# Reshaping a minibinder against a FidL-like membrane protein

We begin with a 77-residue minibinder that rests two helices against the strands and loops of its target, a FidL-like membrane protein from Enterobacterales.

Target: MKIRWPTWALLCGIIAIMIGYWKVGNKKPETILSCRSQAKLIFDEKPDSPIFNGTYALRLNSNGSGVIGITGMLTIGGQNHRVLHTVIVHYRTLDAEQGWFDVRRSDDAIEEDDNTPKRVINTYLLGCISGKIPRVFRVSRWNDKAYMIGNMHSPIMVCSRTDD

Starting binder: MTPEELRELIKFVKENKDKITYEDLYYLNELLFKLAKENAGDKEMVEILQEFHFVLFFVYNRKQGPKGKRIEIKFPQ

Folding the sequences together gives this model.
């Protein structure tokens, strides 16, 4: 037996009636987002430069809060460091139709058990949202199963939708 | 835009990455978002757009750098 959309179907009760509205929703991001992006970041062309290979997981909740999870391996100077780091963010919707949000990072990071210095994570893996100053991001549907996330000048990642 | 035209544009950006300005990035980024929206479901275009995404991300981050003087290419995402 399949429970389709367990949380969504159970919470709303009338989602089947609203299926026609999904076509409209596919053209603009909702304020609730859950996705995962596989990333390989190469920070310099030199052999001793840091390389990250892993996953970014993003979740935005309807209450204006969210989390960014980073899992993977950061290689610096030929040595591997496990990354398992979660930060709490707060966001506001600036334009739901075009997908603009402002996002700021909470000081209260949920630290994980990793051996990567926090300075390195903040500099290399979270630089676009570091600090308490809100940053503006754009989330747009890339296809039926993914979002593209960027700012005004650059894409940042393509993030595959995840079930809860 | 055709896949071949996009590949040529990506090659041009790669070859001129030090000359790409923030203004250029703004328009290239708008093009990326437009093409991604228009070509949803086109597997060839989506693959090329993934490369375009990575190239623009790299160029942008190369221009950012930490506070103070940037000399390197290494920087966060």
């Amino acid at each position: 037996m399949k429970i389709r959309w367990p949380t969504w179907a159970l919470l709303c009760g009338i989602i089947a009636i609203m299926i026609g509205y999904w076509k409209v929703g596919n053209k603009k991001p909702e304020t609730i987002l859950s996705c995962r992006s596989q990333a390989k970041l190469i920070f310099d062309e030199k052999p001793d430069s840091p390389i990250f290979n892993g996953t970014y997981a993003l979740r935005l909740n309807s209450n204006g809060s969210g989390v960014i999870g980073i899992t993977g391996m950061l290689t610096i100077g030929g040595q591997n460091h496990r990354v398992l780091h979660t930060v709490i963010v707060h966001y506001r919707t600036l334009d739901a139709e075009q997908g603009w949000f402002d996002v700021r990072r909470s000081d209260d990071a949920i630290e994980e058990d990793d051996n990567t210095p926090k300075r390195v994570i903040n500099t290399y893996l979270l630089g676009c949202i570091s600090g308490k100053i809100p940053r503006v991001f754009r989330v747009s549907r890339w296809n039926d199963k993914a979002y593209m996330i960027g700012n005004m000048h650059s894409p940042i990642m393509v993030c595959s939708r995840t079930d809860d | 835009m055709t896949p071949e035209e996009l590949r040529e544009l990506i090659k041009f950006v790669k070859e001129n990455k030090d000359k790409i300005t923030y203004e250029d990035l703004y328009y290239l980024n708008e093009l990326l978002f437009k093409l991604a929206k228009e070509n949803a479901g086109d597997k060839e275009m989506v693959e090329i757009l993934q490369e375009f995404h990575f190239v623009l991300f790299f160029v942008y981050n190369r221009k950012q750098g930490p506070k103070g003087k940037r000399i390197e290419i290494k920087f966060p995402q």

From the binder's second helix, Asn29 hydrogen-bonds to the backbone of target Asn151 and Met152, Glu30 forms a salt bridge with target Arg138, and Phe33 lies against target Arg138, Ser140 and Met148. From the third helix, His53, Leu56, Phe57 and Tyr60 line the target's stretch from Asn151 to Met157.

Every structure and binding effect here is predicted by computation, and none is measured. Each candidate is built from, and compared with, the best design so far, which we call the template.

## Y26G+A36D+L49T+F57H

Y26G+A36D+L49T+F57H is expected to reduce affinity sharply. In the template, Tyr26, Ala36 and Phe57 meet target Met152, Trp142 and Ile156, respectively, and Leu49 grazes that tryptophan. The candidate cannot be placed reliably, but removing nonpolar surface and adding charge plausibly suits these greasy partners poorly.

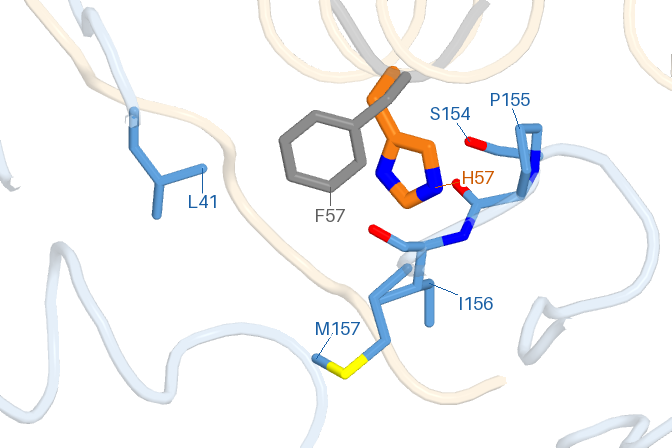
F57H is shown near target Pro155, Ile156 and Met157, with the old side chain gray, the new one orange and target residues blue. Throughout, dashed lines are the polar contacts of just the one model drawn; the text follows the consensus of the predictions, so the two can differ.

## F75V+P76I

With F75V+P76I, predicted affinity is essentially unchanged. Neither loop residue holds the target steadily in the template. Afterwards, binder Val75 remains free and Ile76 only brushes target Gln38 and Ser160, while binder His53 picks up target Met148. We keep the template.

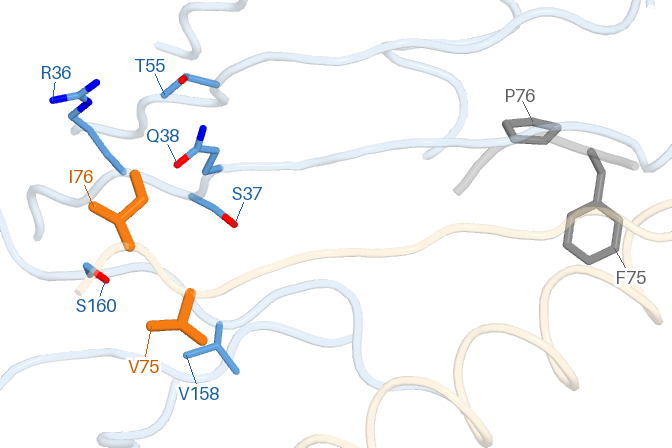
P76I and F75V appear with target Gln38, Val158 and Ser160.

## N29S+F58Q+K74S+Q77V

We expect N29S+F58Q+K74S+Q77V to reduce affinity. Of the replaced binder residues, only Asn29 has steady target contacts. Serine may be too short to reproduce its hydrogen bonds, although combined substitutions and an uncertain placement leave the cause open.

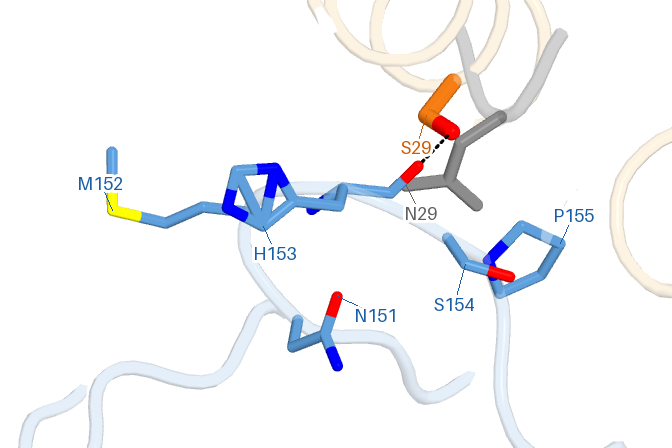
N29S is shown beside target Asn151, Met152 and His153.

## L25Y+E30Y+V46F+K74F

A large reduction in affinity is expected from L25Y+E30Y+V46F+K74F. Tyr30 lacks the charge that pairs with target Arg138. Bulky rings also replace binder Leu25 near target His153, Val46 against target Trp142, and the unengaged Lys74. Crowding may contribute, but no dependable complex emerges to show it.

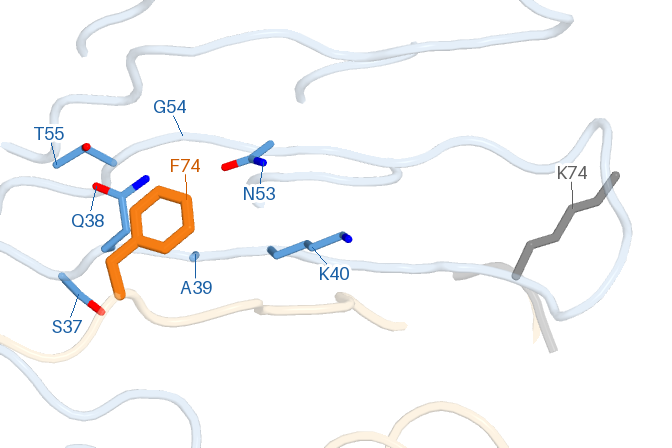
K74F appears with target Gln38, Ala39 and Lys40.

## F33R+L49K

F33R+L49K is expected to reduce affinity greatly. Positive charges replace binder Phe33, beside target Arg138 and Met148, and binder Leu49, at the edge of target Trp142. The new arrangement is unresolved, though charge repulsion and lost nonpolar packing are reasonable suspects.

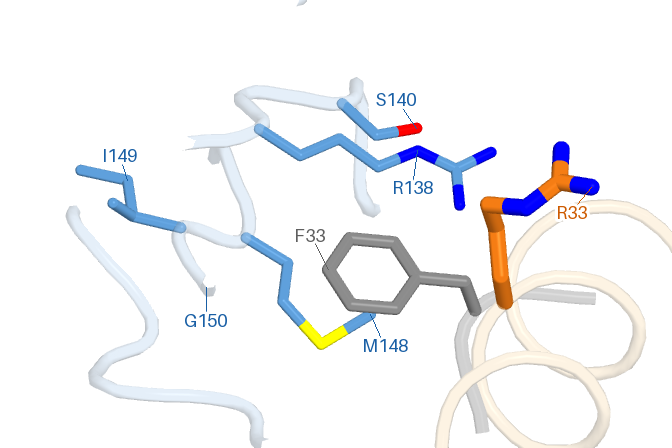
F33R is shown with target Arg138, Ser140 and Met148.

## L25F+Q50R

For L25F+Q50R, the expectation is reduced affinity. Binder Leu25 and Gln50 only skim target His153 and Trp142, respectively, and the candidate has no trustworthy placement. Such light contacts do not explain the loss.

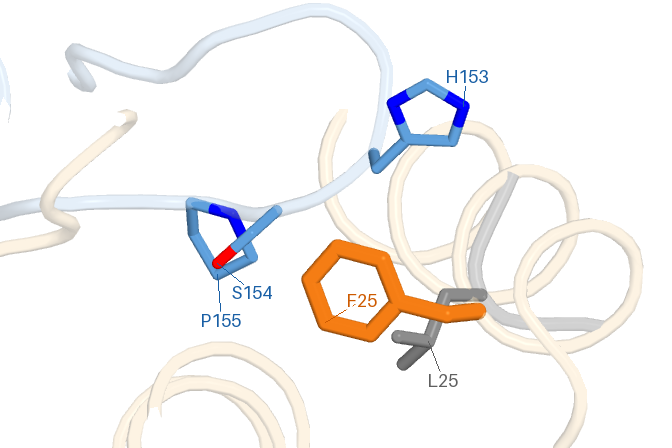
L25F appears near target His153, Ser154 and Pro155.

## N29M+F33L+A36R+F57A

N29M+F33L+A36R+F57A is expected to reduce affinity steeply. The binder gives up the amide that bonds to the target backbone and the rings against target Met148 and Ile156, while a long arginine replaces the alanine by target Trp142. Any of these could matter, and the modelled complex is too uncertain to separate them.

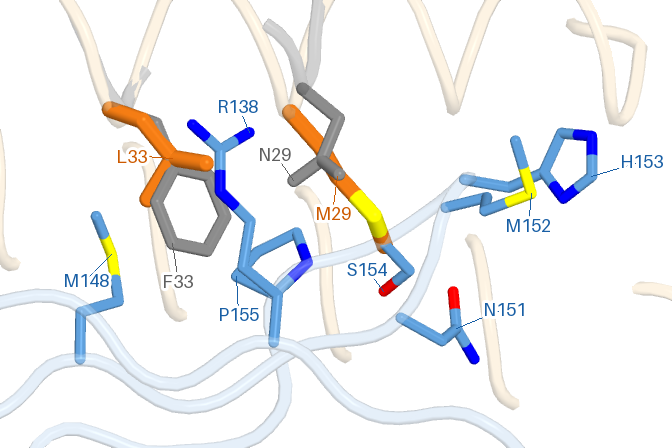
F33L and N29M are shown with target Arg138, Met148, Asn151 and Met152.

## F33Y+V46E+E72S+K74R

Reduced affinity is the prediction for F33Y+V46E+E72S+K74R. Binder positions 72 and 74 have no steady partners in the template, so suspicion falls on the added hydroxyl near target Met148 and the acid near target Trp142. Both may be costly to bury, though the new contacts are unknown.

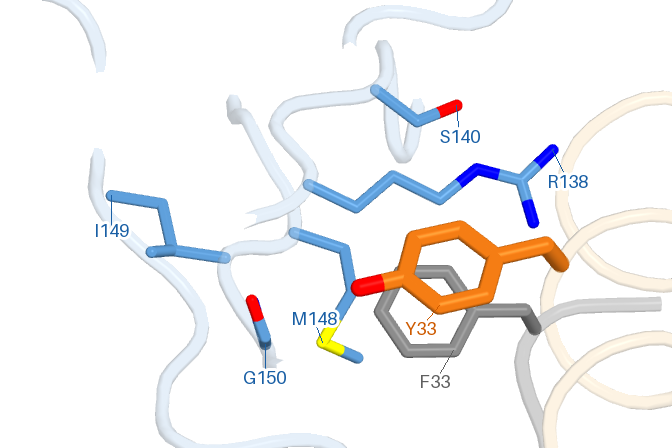
F33Y appears beside target Arg138, Ser140 and Met148.

## K37P+I71Q

K37P+I71Q is expected to enhance affinity greatly. Neither original residue engages the target steadily. Now binder Pro37 lightly meets target Arg141 and Trp142, while Gln71, in the binder's strand, lies against target Leu41 and hydrogen-bonds to the backbone of target Ile156, something an isoleucine side chain cannot do.

Notice how the interface spreads. Binder Arg62 and Glu72 gain salt bridges to target Glu45 and Lys40, respectively. Binder Arg70 and Glu72 pair backbone to backbone with target Ile42 and Lys40, as neighbouring strands do in a sheet. The glutamine may anchor this strand, and the proline may adjust the second helix, but neither is tested alone. This candidate becomes the template.

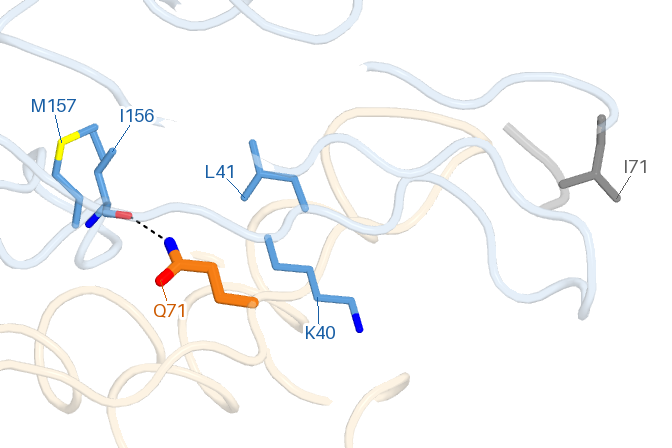
I71Q is shown with target Lys40, Leu41, Ile156 and Met157.

## F57V+E72Q+F75M+P76E

We expect F57V+E72Q+F75M+P76E to reduce affinity. The binder shifts, and its position 57 trades target Leu41 and Ile156 for Pro155. Gln72 keeps neither the salt bridge nor the backbone bond to target Lys40. Binder Phe75 and Pro76 both cover target Val158 in the template, but their replacements disengage, suggesting that the tail now contributes useful packing.

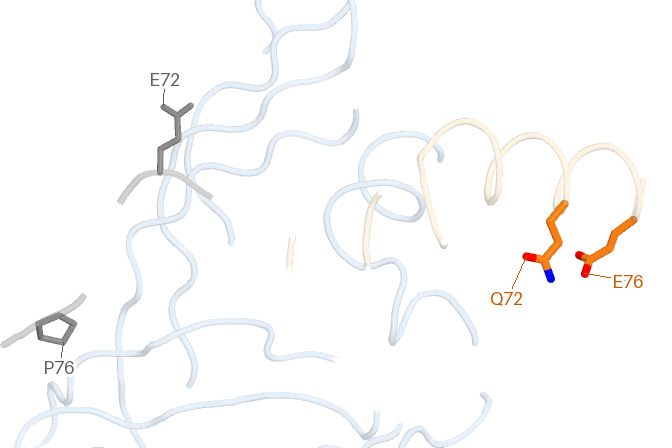
E72Q and P76E are shown, with no target residue close enough to draw.

## E30S+P37K

E30S+P37K is expected to reduce affinity markedly. Binder Ser30 loses the salt bridge to target Arg138, and Lys37 finds no steady partner. Packing against target Lys40, Ile42 and Phe43 also disappears, so changes in the helix seem to reach the binder's strand.

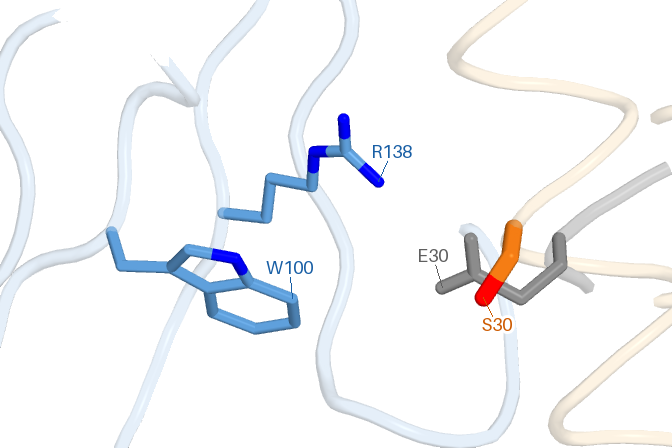
E30S appears with target Trp100 and Arg138.

## A40P+K67P+Q71I+I73V

A reduction in affinity is expected for A40P+K67P+Q71I+I73V. Binder Pro40 lets go of target Asn143, and Pro67 touches target Tyr124 without the lysine's hydrogen bond. Binder Ile71 keeps target Leu41 but loses the bond to Ile156, while Val73 makes only glancing contacts. The salt bridges to target Lys40 and Glu45 also go, consistent with a loosened strand region.

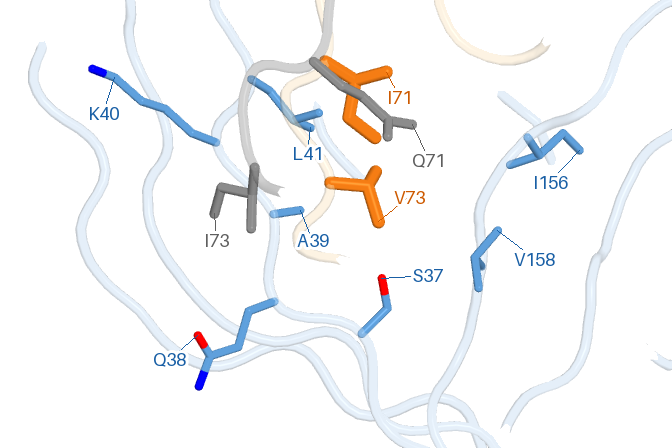
I73V and Q71I are shown with target Gln38, Leu41 and Ile156.

## P37Q+R70D

P37Q+R70D is expected to reduce affinity severely. In the template, Pro37 skims target Trp142, and Arg70 both bonds to and lies along target Ile42. Aspartate is shorter and generally a poor strand former, but losing the proline could matter as much. There is no reliable geometry to decide.

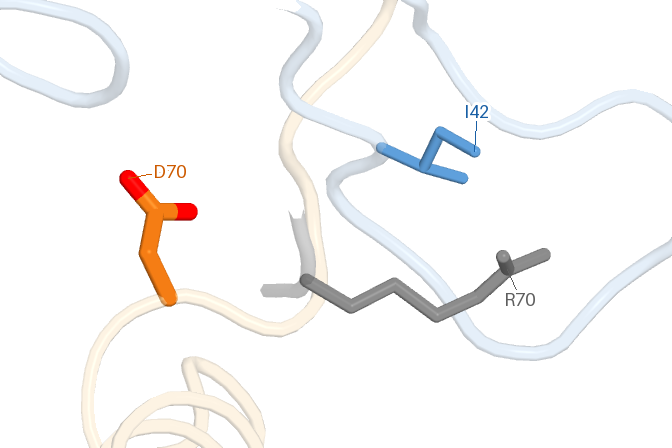
R70D appears beside target Ile42.

## E30Y+Q71I

With E30Y+Q71I, we expect reduced affinity. Binder Tyr30 merely grazes target Arg138, where glutamate makes a salt bridge. Binder Ile71 leaves target Leu41 and Ile156 for Phe43, and the shifted binder loses its backbone pairing with target Ile42. The replaced polar residues may both help hold the alignment.

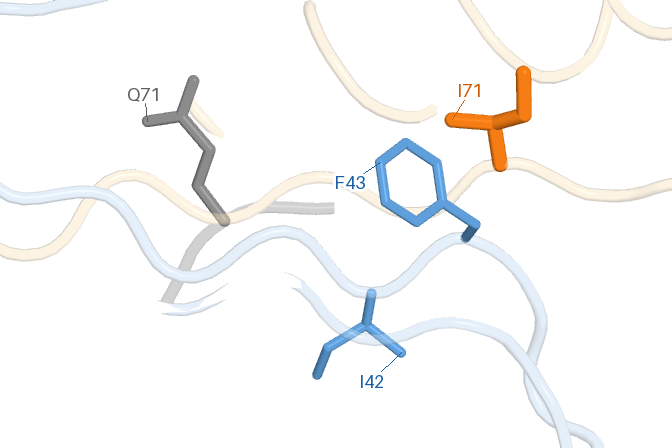
Q71I is shown with target Ile42 and Phe43.

## F33E+Y60N

F33E+Y60N brings a large predicted reduction in affinity. An acid replaces the binder's ring over target Met148 and Gly150, and a short amide replaces the tyrosine that hydrogen-bonds to target Asn151. The candidate's position is uncertain, but any attraction to nearby target Arg138 apparently fails to compensate.

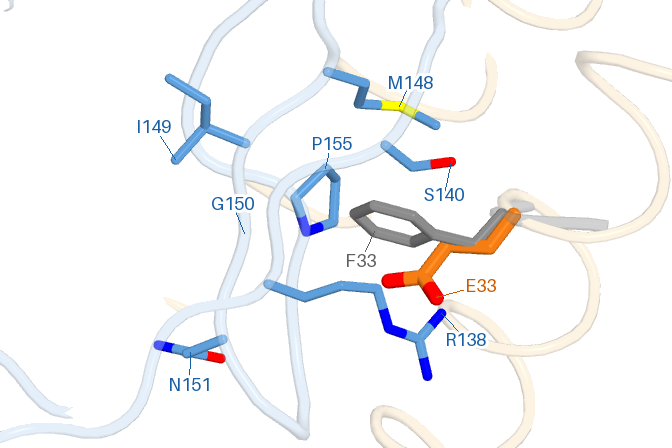
F33E appears with target Arg138, Met148 and Gly150.

## L25V+L49Y+F58P+R62Q

L25V+L49Y+F58P+R62Q is expected to reduce affinity substantially. Binder Val25 retains target His153, and Tyr49 gains packing against target Trp142, Met148 and Pro155. However, binder positions 58 and 62 both release target Glu45, and the binder moves, losing contacts from its Tyr22, Leu32 and Leu56. Proline may be distorting the third helix.

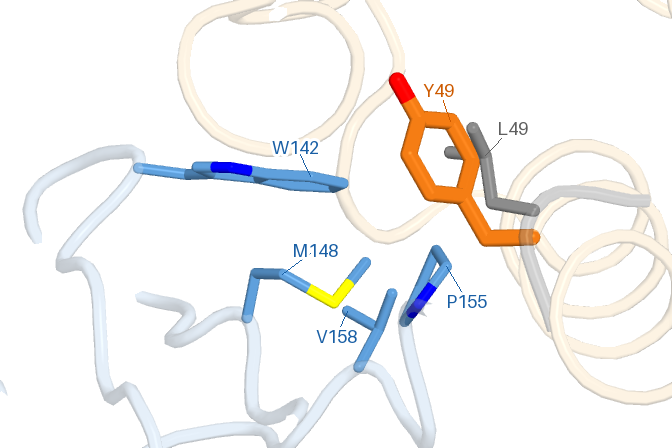
L49Y is shown with target Trp142, Met148, Pro155 and Val158.

## P37K+K67P

We expect P37K+K67P to reduce affinity sharply. Binder Lys37 makes only faint contacts, and Pro67 rests against target Thr123 and Tyr124 without the earlier hydrogen bond. The binder shifts, and its Tyr60 loses the bond to target Asn151. Every candidate that removes Pro37 fares much worse, which suggests a structural role, although it never changes alone.

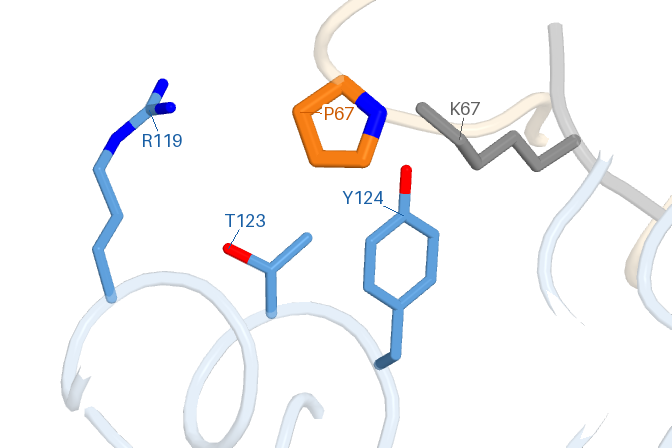
K67P appears with target Arg119, Thr123 and Tyr124.

## K34E+H53F+F58Y+K67P

K34E+H53F+F58Y+K67P is expected to enhance affinity. Where binder His53 meets target Pro155 and Met157, Phe53 also reaches Met148 and Val158, and its nonpolar ring plausibly suits this patch better. Binder Tyr58 brings a hydroxyl and turns simple contact with target Glu45 into a hydrogen bond.

Binder Pro67 gives up the bond to target Tyr124 and sits against Asp44 and Glu45, while binder position 34 stays unengaged. The salt bridge to target Lys40 and some strand packing are lost, but the gains apparently outweigh this. No single substitution can take the credit, and all four carry forward.

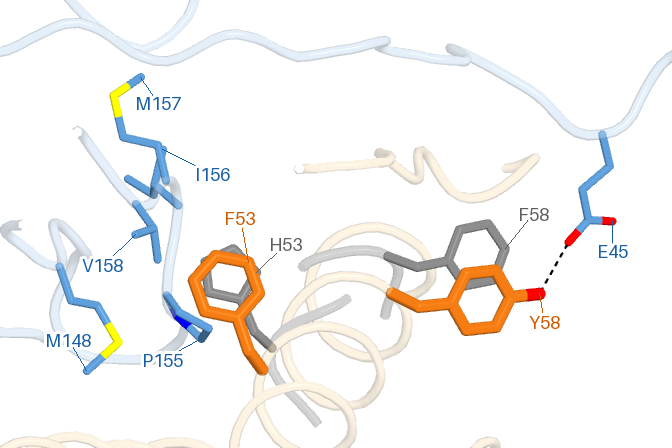
H53F and F58Y are shown with target Glu45, Met148, Pro155, Met157 and Val158.

## K34E+K37P+H53F+F58Y+K67P+I71Q

Together these substitutions give the best design, with predicted affinity far above that of the start.

Final binder: MTPEELRELIKFVKENKDKITYEDLYYLNELLFELAPENAGDKEMVEILQEFFFVLFYVYNRKQGPPGKRQEIKFPQ

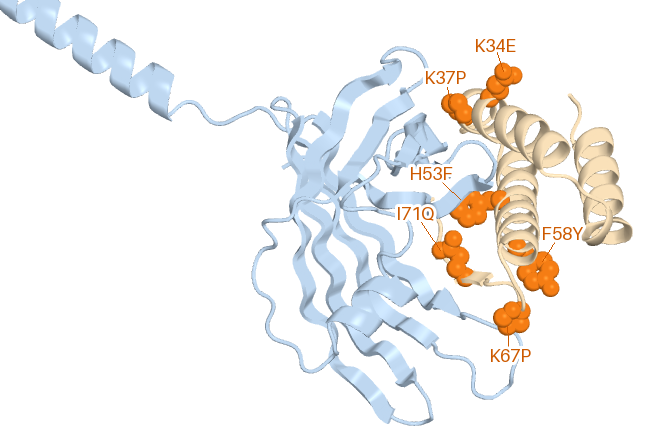
The whole final complex shows the target in pale blue, the binder in pale orange and side chains that differ from the start as orange spheres.

So what does this target want? On the binder's helices, the predictions favor an amide at 29 for the target backbone, an acid at 30 for target Arg138, and a small residue at 36 beside target Trp142. They favor phenylalanines at 33, 53 and 57 over the nonpolar surface around target Met148, Pro155 and Ile156, with tyrosine at 60 bonding to target Asn151.

They also favor a broad interface, with binder Tyr58 and Arg62 engaging target Glu45, a strand at 70 to 72 pairing with target Lys40 and Ile42, and nonpolar residues at 75 and 76 covering target Val158. Glutamine at 71, which bonds to the target backbone, and proline at 37, despite its light contacts, both accompany this arrangement.

The predictions disfavor designs that put charge at binder positions 33, 36 or 46, shrink the ring at 57, place proline at 58, or give up Glu30, Pro37 or Gln71. Because the substitutions always come in groups, each of these preferences remains an inference.